Client: The target is cyclic pyranopterin monophosphate synthase from Bordetella pertussis: MSTTPTLSHLDESGQIRMVDVGHKTDTDRVAIARGSVRMNATAYGLLTQPGQGKGEVLNTARVAAVLAAKRCAELIPLCHSLPLAFVGIDFELDEAAHSVHIRATCRTQYKTGVEMEAMTACSVAALTIYDMCKAADKGIVIEQIRLQYKAGGKSGEWRND

The starting design is a 63-residue minibinder: QRRRYSSFDDEEFNQLLYDLFKAQSNGGSSSSAIDRALKKIYRFLKKSGFSNSKIIKILEKLL

Predicted complex (target, then binder):
């Protein structure tokens, strides 16, 4: 077993190539990514205002994230195109921090994992919240986009504590 | 304190996108199937609170 990690998508000569998955079988794959969007009190108040009731910002972010996840291979050059079975986006509103916490879940049955799809969905959800709230706060910060959980394939389960 | 916000039916939206993808993949006979799939997505987005102009923009990105 290798004891030295190497960069993804490089062969032994250091040249870029996509990972060959043609001989792998499909397995159930899950990934969860998280991130946060921190804003001022004015923007947070407008985002959470009752009477809009519908969370138009958050629903727009959800649509954008789902579409982005399904197009991840178009955005990230060395990712395989894969058939996503499910993309779900959950939001948690944090009044004390004036933040929206994002959880993006991707599932498929395929030859490779869906970590990049979950990360892309989370990132685009965050960007969409930024775009829709930026008139009220030019200083919005997108923070801590990271993989939280993955499972499936030969590497099994991994979790970010 | 944090509050969970979830007013959008992810299962329904994922199924609608799957149906559109399937219609797009089936060549030849797909124009009316694509139109039907798009109309279902339109109705879902309308129910979810999107304005007509936003829905049109979203549908254009799906094609």
């Amino acid at each position: 077993m290798s004891t030295t990690p190497t960069l993804s998508h490089l062969d032994e000569s250091g040249q870029i190539r996509m990972v060959d998955v043609g001989h792998k079988t499909d397995t159930d794959r899950v990934a969860i990514a998280r991130g946060s969007v921190r804003m001022n009190a004015t923007a947070y108040g407008l985002l959470t205002q009752p009477g809009q009731g519908k969370g138009e910002v958050l629903n727009t972010a959800r649509v954008a994230a789902v579409l982005a996840a399904k197009r991840c291979a178009e955005l990230i050059p060395l990712c395989h195109s894969l058939p996503l079975a499910f993309v779900g986006i959950d939001f948690e509103l944090d009044e004390a921090a004036h933040s929206v916490h994002i959880r993006a879940t991707c599932r498929t049955q395929y030859k490779t994992g869906v970590e990049m799809e979950a990360m892309t969905a989370c990132s685009v959800a965050a960007l969409t919240i930024y775009d829709m709230c930026k008139a009220a706060d030019k200083g919005i910060v997108i923070e801590q986009i990271r993989l939280q959980y993955k499972a499936g394939g030969k590497s099994g389960e991994w979790r970010n504590d | 304190q944090r509050r969970r916000y979830s007013s959008f039916d992810d299962e329904e939206f994922n199924q609608l996108l799957y149906d559109l993808f399937k219609a797009q993949s089936n060549g030849g006979s797909s124009s009316s199937a694509i139109d039907r799939a798009l109309k279902k997505i339109y109705r879902f987005l309308k129910k979810s609170g999107f304005s007509n102009s936003k829905i049109i923009k979203i549908l254009e990105k799906l094609l």

Consultant: The structures and outcomes we discuss are computed predictions, plausible but not verified by measurement.

Client: The first round changes S to V at position 48, in the binder's second helix, where the backbone hydrogen-bonds to target N59. Could this weaken the interaction?

Consultant: Unlikely; it is predicted to strengthen it, and V48 enters the working design. Valine keeps the same backbone bond, so the contacts alone don't explain the gain.

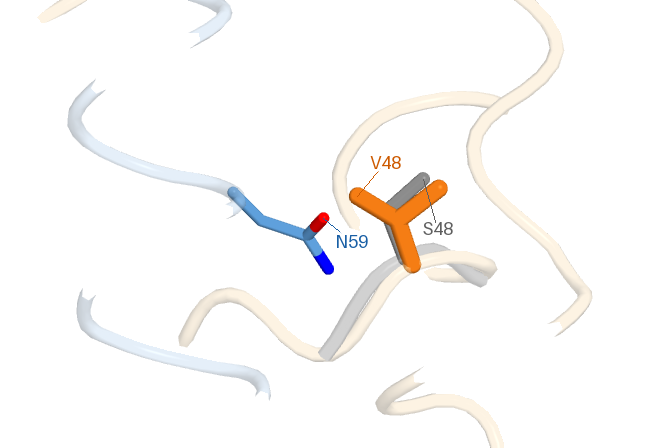
S to V at position 48 beside target N59, with the old side chain gray, the new one orange and the target's residues blue. The close-ups each come from a single predicted structure, whose polar contacts are dashed; the description keeps to bonds found in a majority of the models.

Client: Binder R2, in the opening loop, has no steady contact in the working design. Does R to Q at position 2 enhance binding?

Consultant: No, predicted binding falls, so R2 stays. Glutamine finds no lasting partner either, and the binder shifts, separating its F8 from target V63 and its D10 from target F86 and G88. The cost may therefore be indirect.

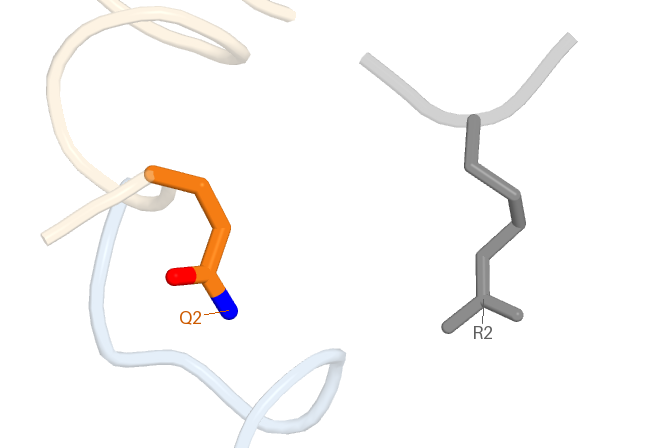
R to Q at position 2, with the old binder overlaid on the new pose and no target residue near enough to draw.

Client: In that loop, F8 rests against target N59, R62 and V63. Does F to W at position 8 make a weaker or stronger partner?

Consultant: Weaker, the predictions suggest. Tryptophan keeps N59 and R62 but loses V63, while binder D10 and E11 leave target F86. The larger ring probably fits less well against this target helix, and F8 is retained.

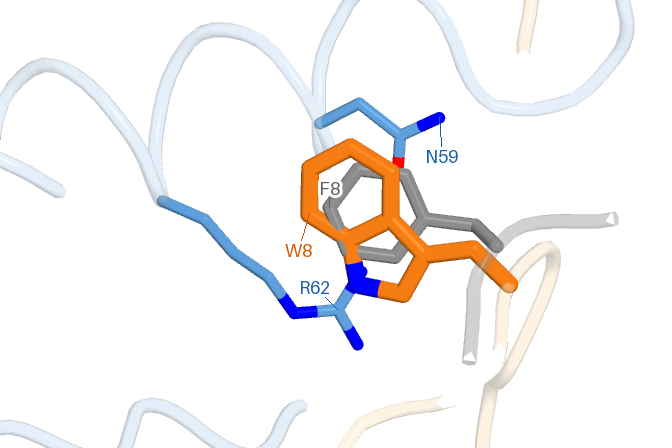
F to W at position 8 near target N59 and R62, with the old binder overlaid.

Client: Binder R4, also in the loop, has no consistent partner. Could R to N at position 4 weaken the interaction?

Consultant: Unlikely; it is expected to stay similar, and R4 remains. Asparagine adds a hydrogen bond to target R62, but a bond from a flexible loop may barely repay the cost of displacing water.

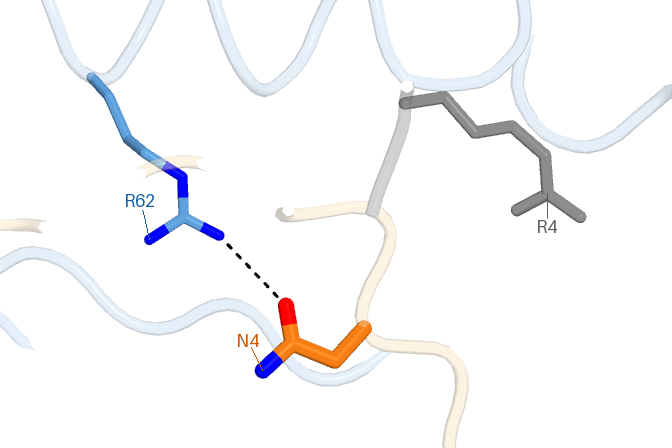
R to N at position 4 beside target R62, with the old binder overlaid.

Client: In the binder's third helix, the K61 backbone hydrogen-bonds to target R71. Does K to M at position 61 enhance binding?

Consultant: No, it reduces modelled binding, so K61 stays. Methionine lies against target L67, the R71 bond disappears and the pose moves. Binder F13 loses target V63 and binder L17 loses L67, so the new contact seems to come at the expense of existing packing.

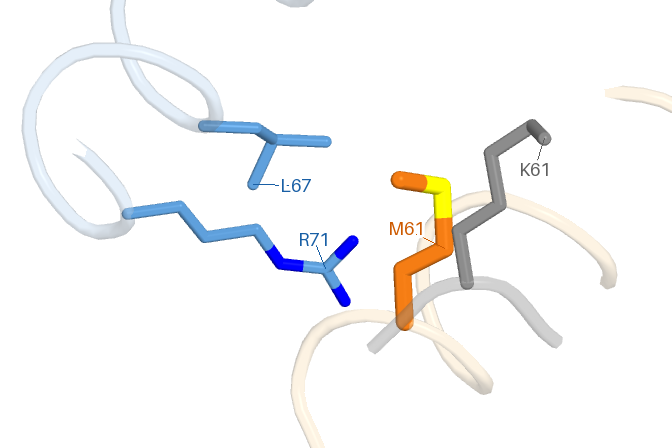
K to M at position 61, with target L67 and R71.

Client: Next come D to L at position 10 and N to W at position 14, in the binder's first helix. D10 touches target F86 and G88, near the like-charged D90. N14 touches target F86 and V87 and hydrogen-bonds to the V87 backbone. Is this variant a weaker or stronger partner?

Consultant: Far weaker in the prediction, and neither substitution is kept. No reliable bound arrangement emerges. Replacing a small hydrogen-bonding amide with a bulky ring could be responsible, but the two effects can't be separated.

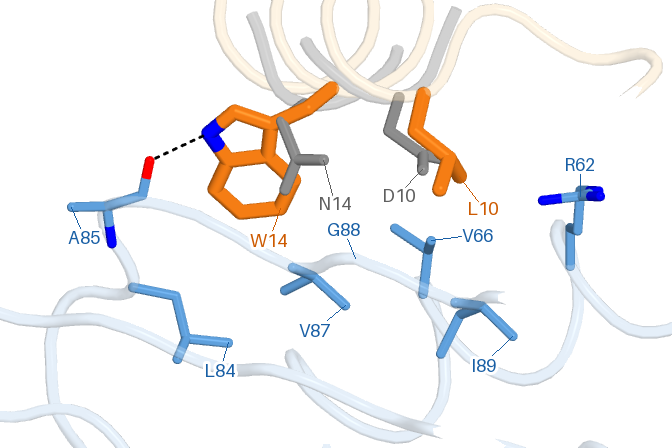
D to L at position 10 and N to W at position 14, with target residues including R62, V66, V87 and G88.

Client: Binder F21, in the first helix, leans on target K70, and binder K54, in the third, forms a salt bridge with target E56. Could F to E at position 21 with K to I at position 54 weaken the interaction?

Consultant: Unlikely; it is predicted to strengthen it, and both join the working design. E21 forms a salt bridge with K70, while I54 only grazes E56. Binder V48 trades its bond to target N59 for packing. An acid plausibly suits the lysine better than a ring does, though neither substitution is tested alone.

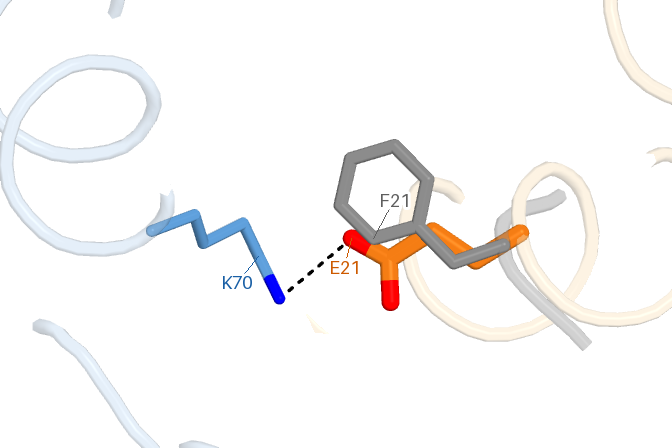
F to E at position 21 beside target K70.

Client: Binder Y5, in the loop, now lacks a stable contact, and L17, in its first helix, touches target K70. Does Y to W at position 5 with L to D at position 17 enhance binding?

Consultant: No, computed binding drops, and both are set aside. Yet W5 contacts a broad target patch including L58, F91 and L93, and D17 pairs with K70. Binder F50 loses target V63. Aspartate's poor fit in helices and the loss of a nonpolar side chain may outweigh the gains.

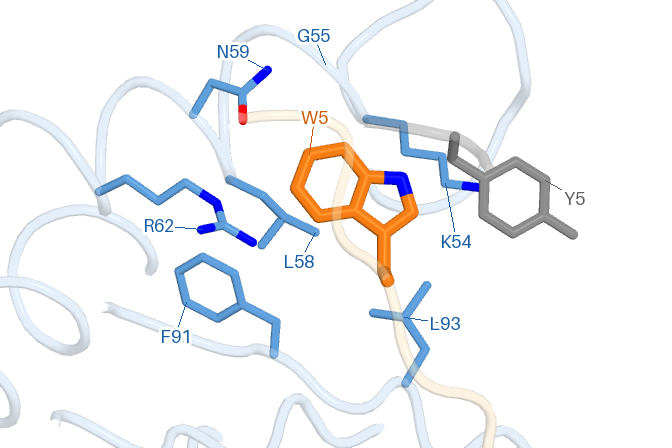
Y to W at position 5 among target residues including L58, F91 and L93, with the old binder overlaid.

Client: Binder R2 has no settled partner, and binder V48 sits against target N59. Does R to K at position 2 with V to S at position 48 make a weaker or stronger partner?

Consultant: Apparently neither, by the predictions, so the working design stands. K2 forms a salt bridge with target E92, and S48 regains the backbone bond to N59. A gain in the loop might offset giving up valine.

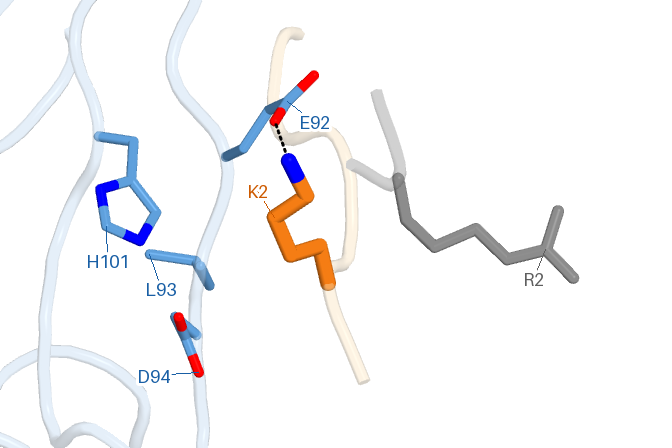
R to K at position 2 near target E92, L93, D94 and H101, with the old binder overlaid.

Client: Binder S6, in the loop, makes no steady contact, while binder D10 meets target F86 and G88. Could S to E at position 6 with D to W at position 10 weaken the interaction?

Consultant: Unlikely; predicted binding stays similar, and neither is adopted. The E6 backbone bonds to target R62, and W10 spreads over target R62, V66 and F86 through I89. However, binder F8 loses target N59 and V63, so one set of contacts may simply replace another.

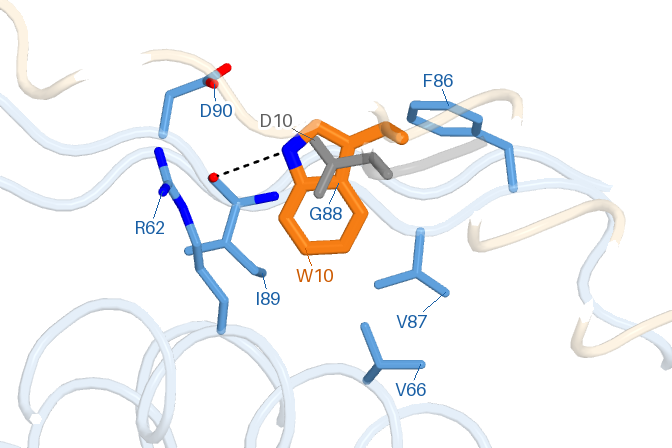
D to W at position 10, with target R62, V66 and F86 through D90.

Client: Binder E11, in the first helix, touches target F86, and binder V48 touches target N59. Does E to L at position 11 with V to Q at position 48 enhance binding?

Consultant: No, it is expected to reduce binding, so both are dropped. L11 still meets F86, but Q48 only brushes target K54 and N59. Looser packing there is a possible cause, although leucine could contribute.

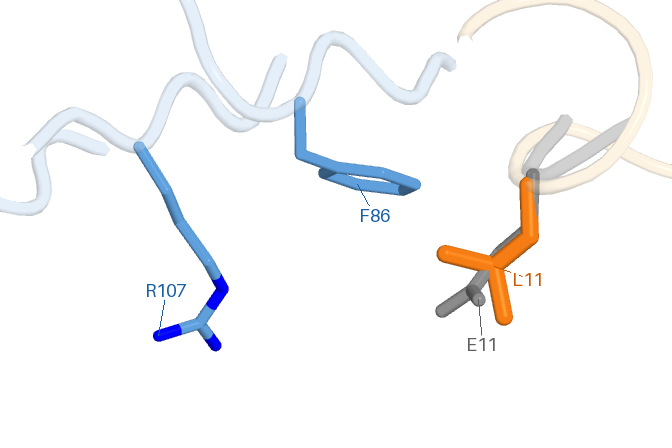
E to L at position 11, with target F86 and R107.

Client: Binder D10 still lies on target F86 and G88, close to the acidic D90. Does D to T at position 10 alone make a weaker or stronger partner?

Consultant: Weaker, as modelled, so D10 stays. Threonine keeps both contacts and removes the like-charge pairing, which leaves the loss unexplained.

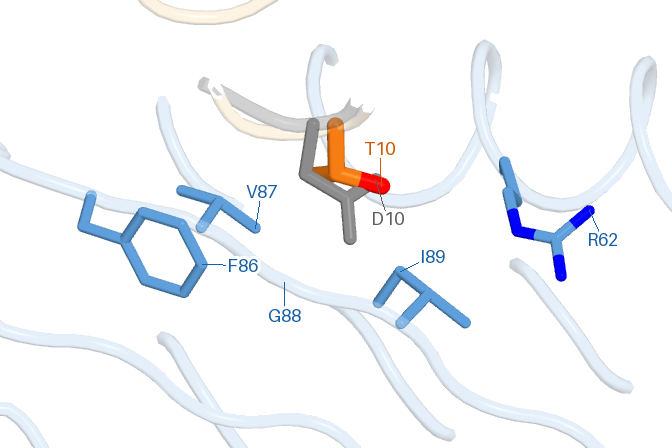
D to T at position 10, with target R62 and F86 through I89.

Client: Binder F8 covers target N59, R62 and V63, and I58, in the binder's third helix, also meets V63. Could F to N at position 8 with I to Y at position 58 weaken the interaction?

Consultant: Yes, it is predicted to weaken it greatly, and neither is kept. The binder can't be placed with confidence. Removing a ring on one side of V63 and adding bulk on another may disrupt the hydrophobic center.

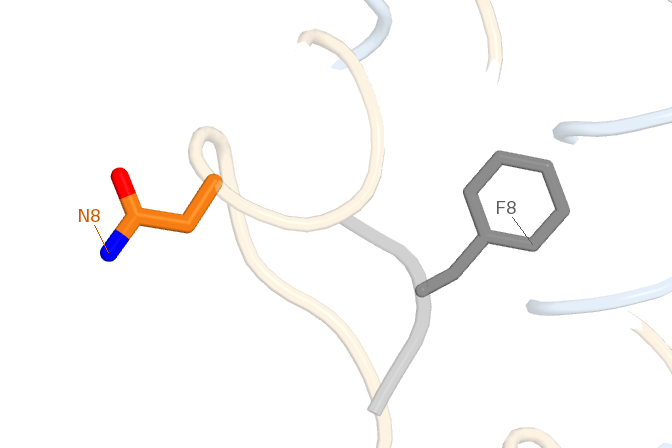
F to N at position 8, with the old binder overlaid and no target residue near enough to draw.

Client: With binder F8 on that same patch and binder E11 on target F86, does F to Q at position 8 with E to I at position 11 enhance binding?

Consultant: No, computed binding falls sharply, and the working design is unchanged. I11 keeps F86, but Q8 holds nothing steadily. The binder shifts and loses its salt bridge from E21 to target K70. Both polar replacements of F8 point to the ring's importance, though each comes with another substitution.

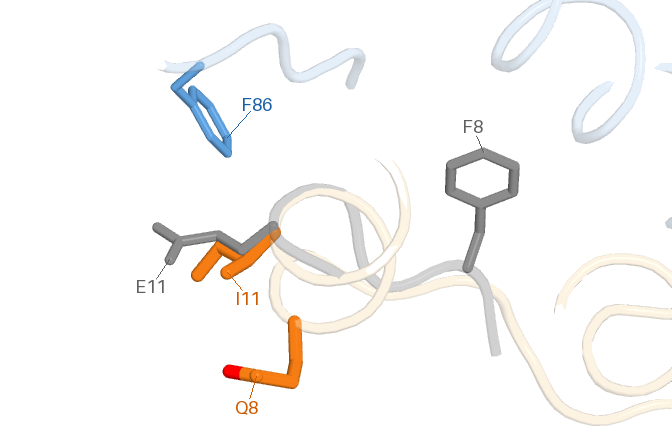
F to Q at position 8 and E to I at position 11, with target F86 and the old binder overlaid.

Client: Binder F50, in the loop before the third helix, contacts target N59, T60 and V63. Binder L62, in that helix, contacts target L67. Does F to M at position 50 with L to D at position 62 make a weaker or stronger partner?

Consultant: Stronger, the predictions suggest, and both enter the working design. M50 keeps the same partners in a shifted pose. D62 still touches L67 and takes over the backbone bond to target R71 from binder K61, while binder L63 also reaches L67. The pair may let this end of the binder settle more snugly.

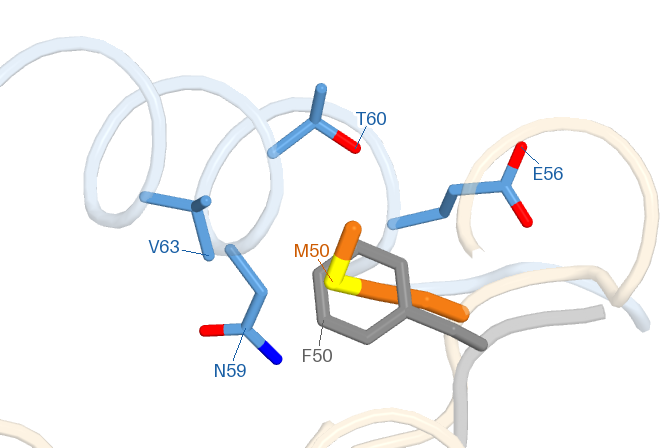
F to M at position 50, with target E56, N59, T60 and V63.

Client: Binder R2 now just grazes target L93, and binder M50 covers target N59, T60 and V63. Could R to K at position 2 with M to L at position 50 weaken the interaction?

Consultant: Unlikely; it is expected to stay similar, and neither is carried forward. K2 reaches target D94 and H101, but L50 misses V63 and binder L63 leaves target L67. These changes may cancel out.

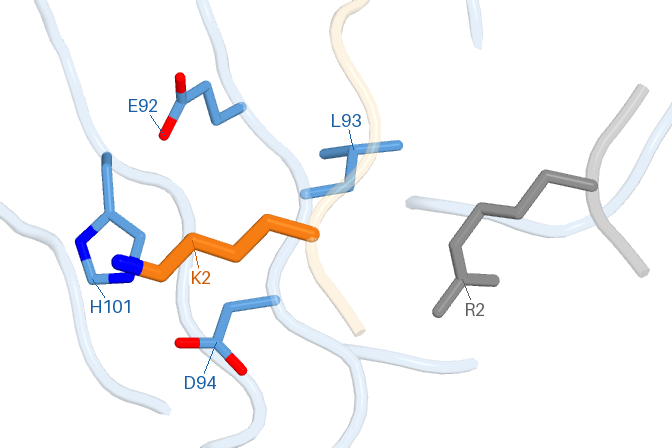
R to K at position 2 beside target E92, L93, D94 and H101, with the old binder overlaid.

Client: Which design comes out best overall?

Consultant: The one carrying E21, V48, M50, I54 and D62. It is predicted to be a far better partner than the start, with moderate confidence in its interface. Its sequence is: QRRRYSSFDDEEFNQLLYDLEKAQSNGGSSSSAIDRALKKIYRFLKKVGMSNSIIIKILEKDL

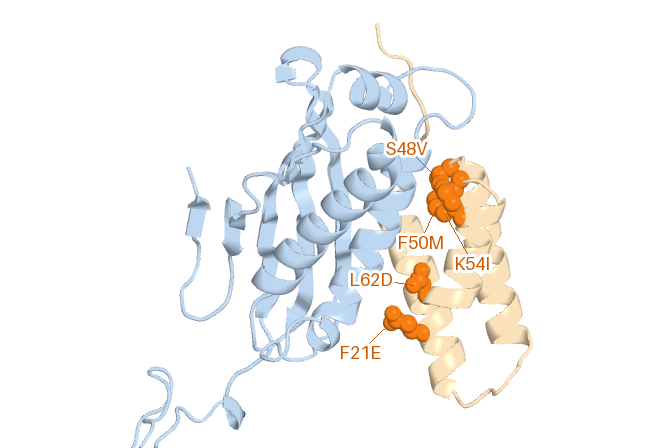
The whole final complex, with the target pale blue, the binder pale orange and side chains that differ from the start as orange spheres.

Client: What does this target want from a binder?

Consultant: The predictions favor nonpolar cover along the target helix bearing N59, V63, V66 and L67, supplied by binder F8, F13, L17, V48, M50, I58 and L63. Phenylalanine fares best among the residues tried at position 8. Against the target strand around F86, they favor keeping binder D10, E11 and the hydrogen-bonding N14. Toward the edge, they favor an acid at binder position 21 facing target K70 and a backbone bond to target R71. The support for E21 with I54, and for M50 with D62, applies only to those pairs.

They argue against polar or larger residues at binder position 8, glutamine at 2, threonine at 10 and methionine at 61. Less certainly, they disfavor bulky rings at 14 or 58 and aspartate at 17. Extra contacts from the binder's opening loop repeatedly appear without a predicted gain, so preserving the central packing seems to matter more than adding to its fringe.